Scientist: The target is a bacterial DNA-binding protein of the MmcQ/YjbR family, and the binder is a nanobody, numbered sequentially along its chain.

Target sequence: MNINDLKNYCLNKKGVYIDFPFDDRTITFKIGSKMFALSDIKTGEEKNLKVNLKCNPELAMDLRNIYEGVIPGWHMNKKHWNSVFLNSDIPINEIFKMIDHSYELVFKSLKKSEKAKIEV

Starting nanobody: QVQLQESGGGLVQPGGSLRLSCAASGTISEDNLLGWYRQAPGKERELVASIADFPLINYAESVEGRFTISRDNVKNTLYLQMNSLKPEDTAMYYCRDIWKISWGQGTQVTVSS

A model of the two together, with the target as the first chain:
Amino acid sequence: MNINDLKNYCLNKKGVYIDFPFDDRTITFKIGSKMFALSDIKTGEEKNLKVNLKCNPELAMDLRNIYEGVIPGWHMNKKHWNSVFLNSDIPINEIFKMIDHSYELVFKSLKKSEKAKIEV
Amino acid sequence: QVQLQESGGGLVQPGGSLRLSCAASGTISEDNLLGWYRQAPGKERELVASIADFPLINYAESVEGRFTISRDNVKNTLYLQMNSLKPEDTAMYYCRDIWKISWGQGTQVTVSS
Repeated sequence: MNINDLKNYCLNKKGVYIDFPFDDRTITFKIGSKMFALSDIKTGEEKNLKVNLKCNPELAMDLRNIYEGVIPGWHMNKKHWNSVFLNSDIPINEIFKMIDHSYELVFKSLKKSEKAKIEV
Repeated sequence: QVQLQESGGGLVQPGGSLRLSCAASGTISEDNLLGWYRQAPGKERELVASIADFPLINYAESVEGRFTISRDNVKNTLYLQMNSLKPEDTAMYYCRDIWKISWGQGTQVTVSS
């Protein structure tokens, strides 16, 4: 799985847009005013490509125990965020579920007005 | 979706063995991340074993070497073989797709002399 695969999957969700709030190497995927995915895209480092995703705290601990490629979120709240390595022991369908889960958590946390704009 | 129902619990002496079964109402596939959880009285529910695609199997430290998770896709059944049982293994045991929210009724395992 490469950065374009990540982009395509995330951008195919309702209301998703890209932002570079920190530098030109840190891509964020956002809905409304909140991010649900963050990736540090360094040239030539696809084997270490990872995405930070929001996760239910209990499920986050389970996923970290199941998969070597799931660790506590780097530079994020470690209770609510995982770092997920895209080219690791994780089956691709599980990575998609992790992305979906993060999207759903962040969507639920949006203001009613923000939700309404996305559902249109 | 697939509903899972636990069975095979009971009373057993320390050092004994039990085999738990988890019957699926539909087809379970290699795409399902399945697990056994347990909850002892007054404790939080914990994941004790999981099985995913292409023999990705994980065990909690407390049960590793004693418990074996497996599945039979022909019978649509998940199993937990529990050997060398200890009193601290006493709990209600649940099977589940890790990504699903709902829990079944579970099956009670009691390890007591």

What is the site like?

Colleague: It is mostly helical. The target's Leu59, Leu63, Ile66 and Met98 offer nonpolar surface among charged residues such as Glu58, Asp62, Glu94 and Lys97, while Tyr67 and Pro91 lie in loops. All structures and binding effects here are model predictions, not experimental findings.

Scientist: The first candidate has threonine in place of Asp31, in the binder's CDR1. The aspartate makes backbone hydrogen bonds with target Asn93 and Lys97.

Colleague: Predicted affinity is essentially unchanged, so the starting design stays. Threonine rests against Asn93 and keeps the Lys97 bond, which probably needs no particular side chain.

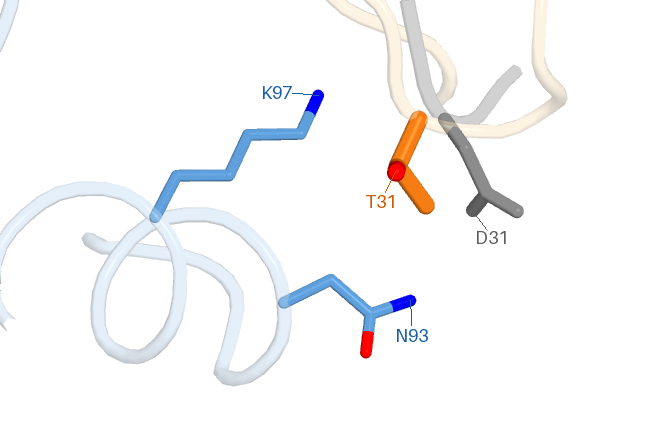
Threonine in place of Asp31 near target Asn93 and Lys97, with the old side chain gray, the new one orange and target residues blue. In every panel, a dashed line is a polar contact in that particular model; the discussion ignores those that don't recur across predictions.

Scientist: What about lysine in place of Trp99, in CDR3? That ring lies against target Leu59, Leu63, Glu94, Lys97, Met98 and His101, and hydrogen-bonds to Glu94.

Colleague: The modelled interaction gets far weaker, and no reliable binding arrangement emerges. A slender, charged chain probably cannot cover the surface that a broad indole does.

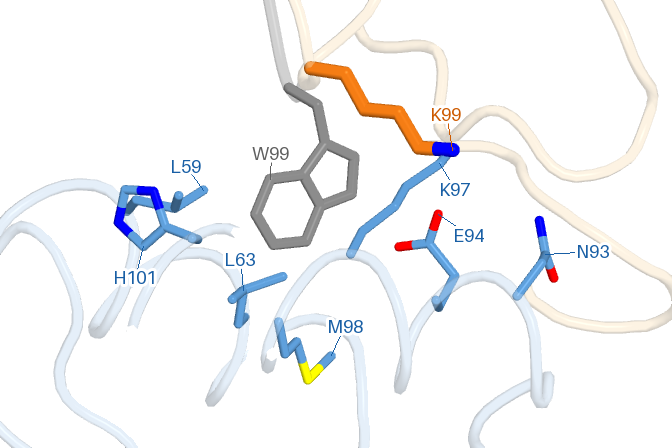
Lysine in place of Trp99, overlaid on the earlier pose near target Leu59, Glu94 and Met98.

Scientist: Suppose we combine isoleucine in place of Leu33, phenylalanine in place of Ile98 and glutamine in place of Trp99. Besides the tryptophan's contacts, Leu33 touches target Ile66, Tyr67 and Glu94, and Ile98 grazes target Leu59 and Ile66.

Colleague: That ranks far worse, with no dependable pose. Losing the indole is a plausible cause, but the three substitutions share the result.

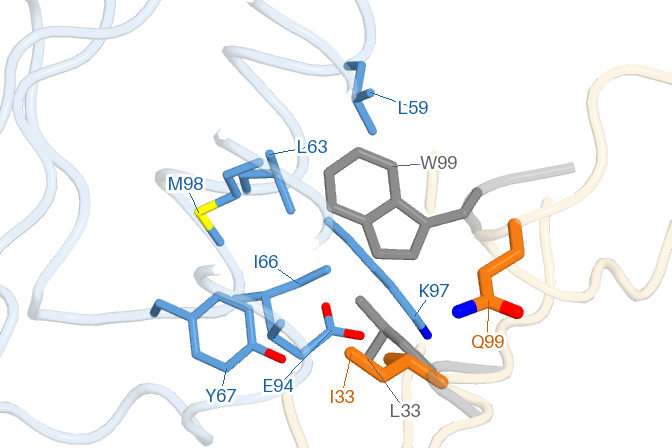
Glutamine in place of Trp99 and isoleucine in place of Leu33, overlaid on the earlier pose near target Leu63, Ile66 and Glu94.

Scientist: And just isoleucine in place of Leu33 with phenylalanine in place of Ile98, the two positions beside target Ile66?

Colleague: Predicted affinity again falls sharply, and the binder's placement is uncertain even with Trp99 present. Different branching or a bulkier ring might disturb the fit, though neither is isolated.

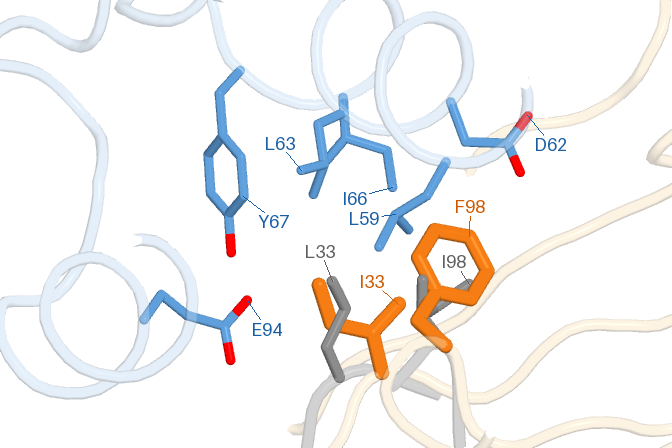
Isoleucine in place of Leu33 and phenylalanine in place of Ile98, near target Leu59, Ile66 and Tyr67.

Scientist: In CDR2, Ser50 also sits against target Ile66. What does arginine in place of Ser50 do?

Colleague: It is predicted to destabilize the complex severely, leaving no trustworthy pose. A long, charged side chain likely has no room where serine meets that nonpolar residue.

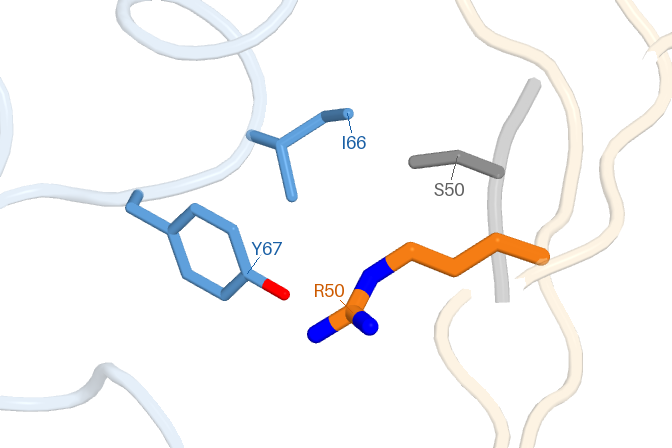
Arginine in place of Ser50, beside target Ile66 and Tyr67.

Scientist: How does asparagine in place of Leu33 fare, given the leucine's contacts with target Ile66, Tyr67 and Glu94?

Colleague: It ranks about level, and the starting design remains. Asparagine hydrogen-bonds to Tyr67 and Glu94, while both it and the binder's Ser50 lose touch with Ile66. New polar contacts may offset the lost packing.

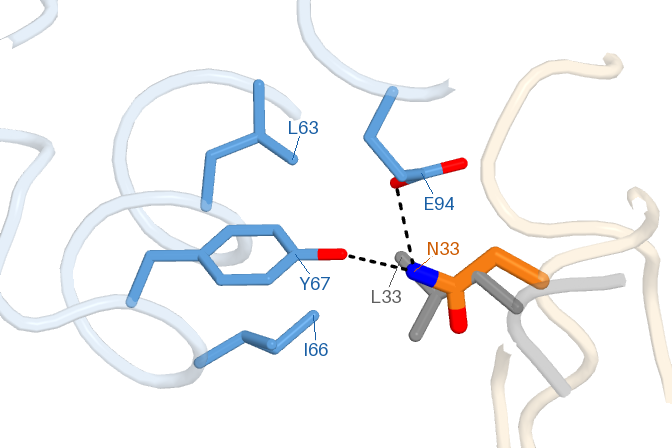
Asparagine in place of Leu33, among target Ile66, Tyr67 and Glu94.

Scientist: Take glutamine in place of Leu56, histidine in place of Asn58 and leucine in place of Trp99. Leu56 touches target Pro91, Asn58 meets target Ile66 and bonds to the Asn65 backbone, and Trp99 covers the patch around target Met98.

Colleague: The candidate ranks far worse and has no convincing pose. That fits a need for the large ring, although the CDR2 substitutions could also contribute.

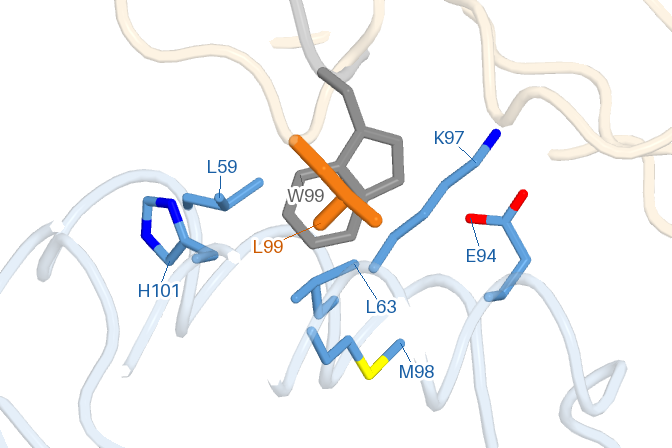
Leucine in place of Trp99, near target Leu59, Leu63 and Met98.

Scientist: Asp53 in CDR2 has no steady contact with the target. What happens with proline in place of Asp53?

Colleague: Predicted affinity rises, making this the best design so far. Proline packs against target Pro91 and the binder's Ala52 reaches target Tyr67, though Asp31 loses its bond to target Asn93. Proline may stiffen the loop while offering a better nonpolar partner.

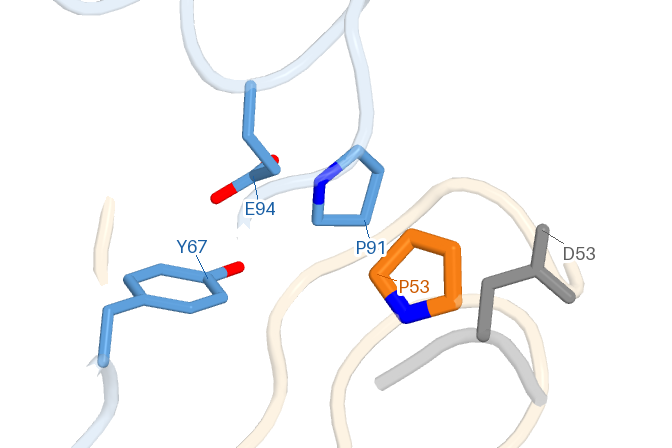
Proline in place of Asp53, near target Tyr67, Pro91 and Glu94.

Scientist: With Pro53 carried forward, Leu56 lies against target Tyr67. What about valine in place of Leu56?

Colleague: The modelled interaction holds roughly steady, so leucine stays. Valine only brushes target Ile66, suggesting that the leucine's contact with Tyr67 contributes little.

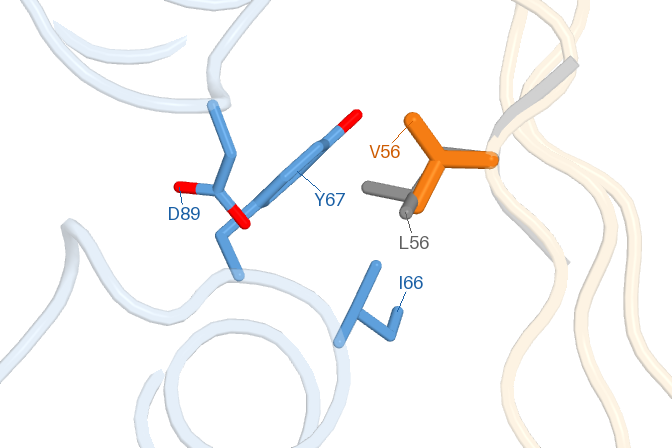
Valine in place of Leu56, near target Ile66, Tyr67 and Asp89.

Scientist: And methionine in place of Ile101, a CDR3 residue with no persistent target contact?

Colleague: It ranks better and joins Pro53 in the best design so far. Methionine makes no persistent contact in this candidate either, so the contacts do not explain the gain.

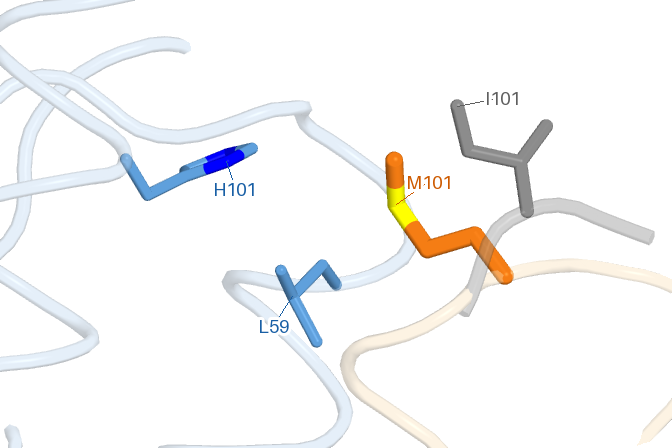
Methionine in place of Ile101, with target Leu59 and His101.

Scientist: Now combine glutamine in place of Asp31, phenylalanine in place of Leu33 and valine in place of Pro53. On the target, Asp31 bonds to Lys97, Leu33 touches Ile66 and Glu94, and Pro53 meets Pro91 and Glu94.

Colleague: Predicted affinity drops steeply, and no pose is credible. Crowding at position 33 or a looser CDR2 could be responsible, but the effects cannot be separated.

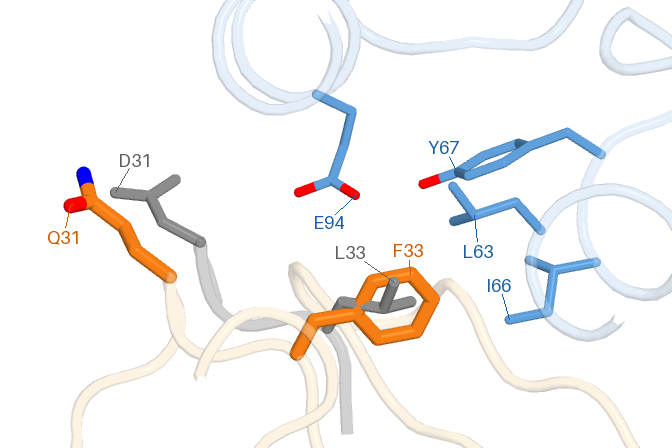
Phenylalanine in place of Leu33 and glutamine in place of Asp31, with target Ile66, Tyr67 and Glu94.

Scientist: What of proline in place of Leu33 alone, at that spot against target Ile66 and Glu94?

Colleague: The modelled interaction gets weaker. Proline keeps both contacts, but the binder's Pro53 leaves target Pro91 and Glu94. A constrained CDR1 backbone may shift the neighbouring loop, outweighing gains such as a salt bridge from binder Arg96 to target Asp62.

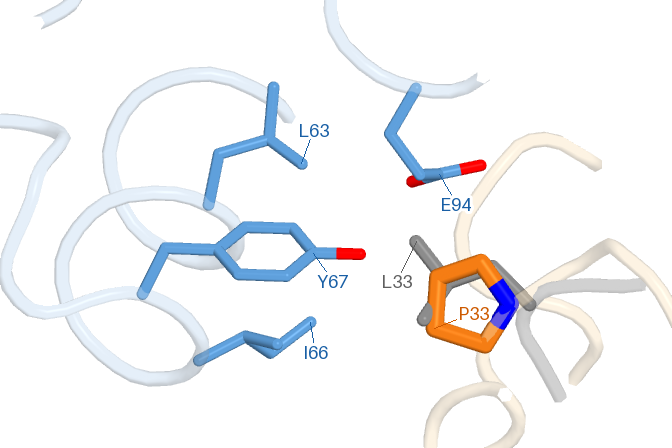
Proline in place of Leu33, near target Ile66 and Glu94.

Scientist: Consider isoleucine in place of Ala52, which touches target Tyr67, with asparagine in place of Met101, which has no stable partner.

Colleague: The pair is predicted to destabilize the complex. Ile52 meets target Glu94, while the binder's Pro53 and Phe54 both leave target Pro91. Extra bulk may displace CDR2, though losing methionine could matter too.

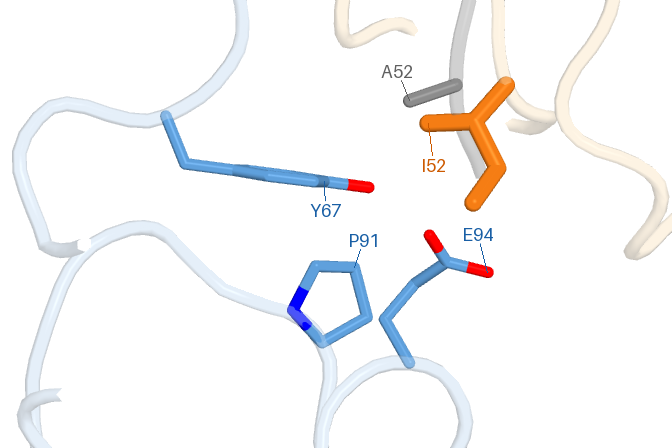
Isoleucine in place of Ala52, near target Tyr67, Pro91 and Glu94.

Scientist: What about tyrosine in place of Trp99, which spans the target from Leu59 to His101 and bonds to Glu94?

Colleague: It ranks far worse. Tyrosine retains target Leu59 and Lys97 but loses Leu63, Met98, His101 and the Glu94 bond, and some CDR2 packing goes too. Aromaticity alone seems insufficient; the indole's shape and NH group probably both count.

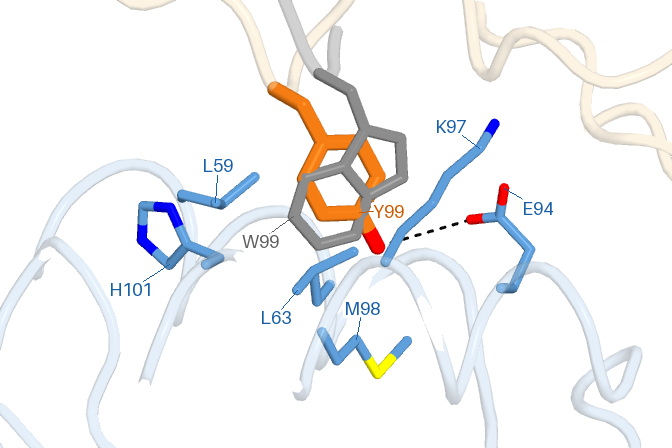
Tyrosine in place of Trp99, among target Leu59, Glu94, Lys97 and Met98.

Scientist: And phenylalanine in place of Leu56, which rests on target Tyr67?

Colleague: Predicted affinity falls. The ring reaches target Asp89 and Pro91, while the binder's Pro53 and Phe54 lose Pro91. It may be pushing its neighbours aside.

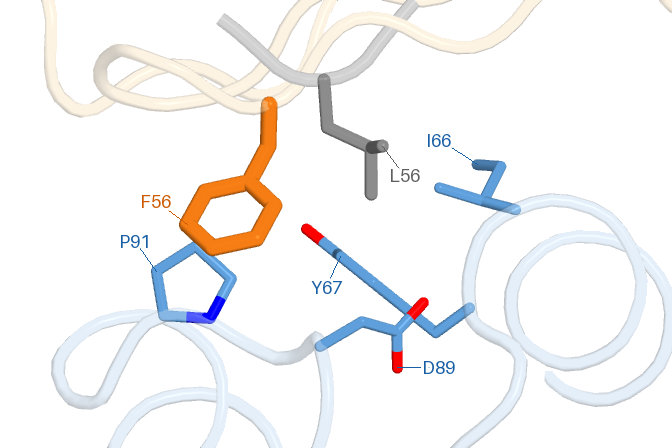
Phenylalanine in place of Leu56, near target Tyr67, Asp89 and Pro91.

Scientist: Another candidate has lysine in place of Asn58 and lysine in place of Arg96. At this stage Asn58 bonds to the backbone of target Ile66, and Arg96 forms a salt bridge with target Glu58.

Colleague: The modelled interaction gets stronger, so both enter the best design so far. Lys58 only skims target Ile66 and Glu68, whereas Lys96 bridges target Glu58 and Asp62. The binder's Ile98 and Trp99 gain packing, while Leu47 and Pro53 lose some. Pairing with both acids may help, but neither lysine is assessed alone.

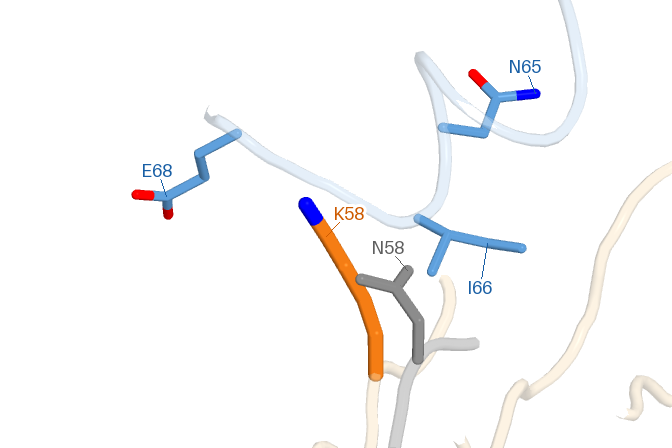
Lysine in place of Asn58, near target Asn65, Ile66 and Glu68.

Scientist: From there, take asparagine in place of Glu30, glycine in place of Phe54 and valine in place of Leu56. Glu30 has no steady contact, Phe54 touches target Pro91, and Leu56 touches target Tyr67.

Colleague: Together they are predicted to stabilize the complex, and all three carry forward. Val56 takes over Pro91, Asn30 and Gly54 make no lasting contact, and the binder's Leu33 gains packing against target Glu94. Valine alone is neutral in the earlier design, so it may need the space glycine leaves, or the gain may come from the other substitutions.

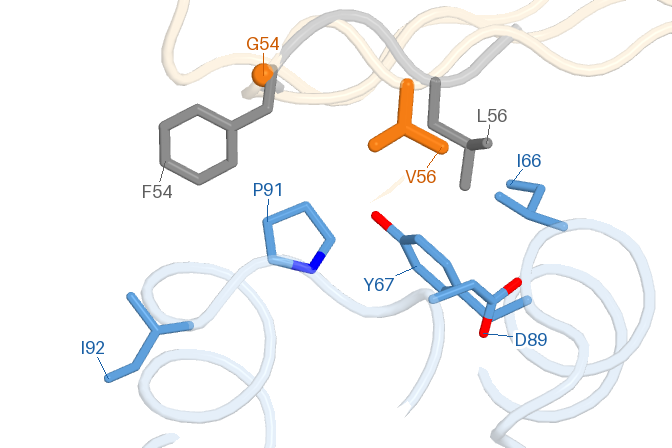
Valine in place of Leu56 and glycine in place of Phe54, near target Tyr67 and Pro91.

Scientist: What about arginine in place of Leu33 with phenylalanine in place of Pro53? Both old residues touch target Glu94, and Leu33 also meets target Ile66.

Colleague: Predicted affinity falls a long way. Arginine keeps Ile66, hydrogen-bonds to target Tyr67 and forms a salt bridge with Glu94, but Phe53 finds no steady partner. The binder's Asp31, Leu47 and Ser50 also lose contacts, suggesting that one or both larger side chains upset the wider fit.

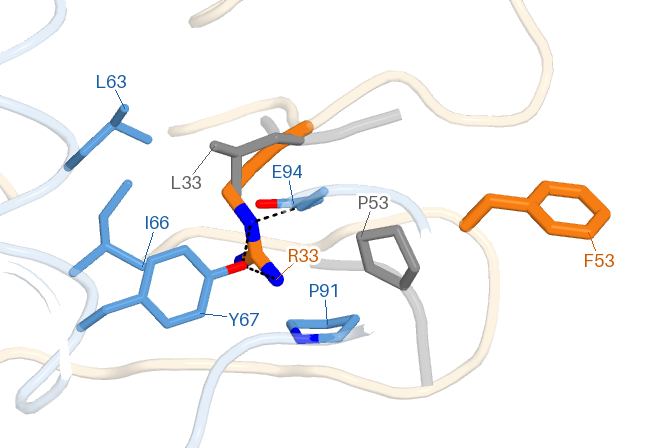
Arginine in place of Leu33 and phenylalanine in place of Pro53, near target Tyr67, Pro91 and Glu94.

Scientist: Which design is best overall?

Colleague: The one carrying Asn30, Pro53, Gly54, Val56, Lys58, Lys96 and Met101. It ranks far better than the start, and its predicted interface is confident.

Final nanobody: QVQLQESGGGLVQPGGSLRLSCAASGTISNDNLLGWYRQAPGKERELVASIAPGPVIKYAESVEGRFTISRDNVKNTLYLQMNSLKPEDTAMYYCKDIWKMSWGQGTQVTVSS

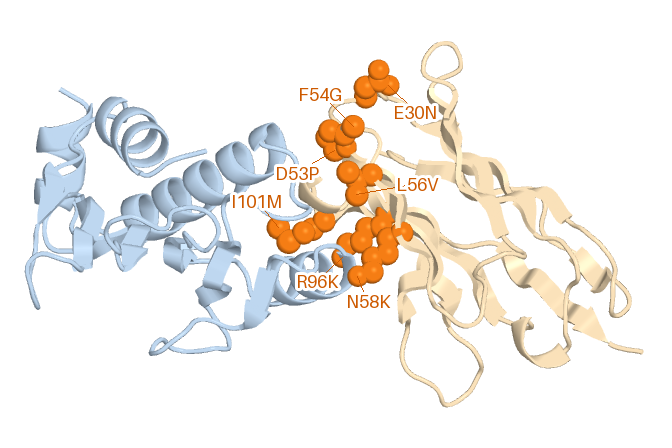
The whole final complex, with the target pale blue, the binder pale orange and side chains that differ from the start as orange spheres.

Scientist: So what does this target want from a binder?

Colleague: The predictions favor tryptophan at binder position 99, covering the target's Leu59, Leu63 and Met98 patch and bonding to Glu94. They favor a positive charge at 96 facing target Glu58 and Asp62, with framework Tyr37 also bonding to Asp62. Around target Ile66 and Tyr67, the preferred set is modest in size: Leu33, Ser50, Ala52 and Ile98, with asparagine tolerated at 33. Proline suits 53, and valine at 56, accompanied by Gly54, covers target Pro91. Methionine is favored at 101, and in the final model it touches target Asn56 and Glu58.

They argue against replacing Trp99, or putting proline at 33, arginine at 50 or phenylalanine at 56. Bulkier residues at 33, 52, 53 and 98 also look risky, though that evidence comes only from combined substitutions. A new salt bridge is not predicted to be enough when the surrounding packing is lost.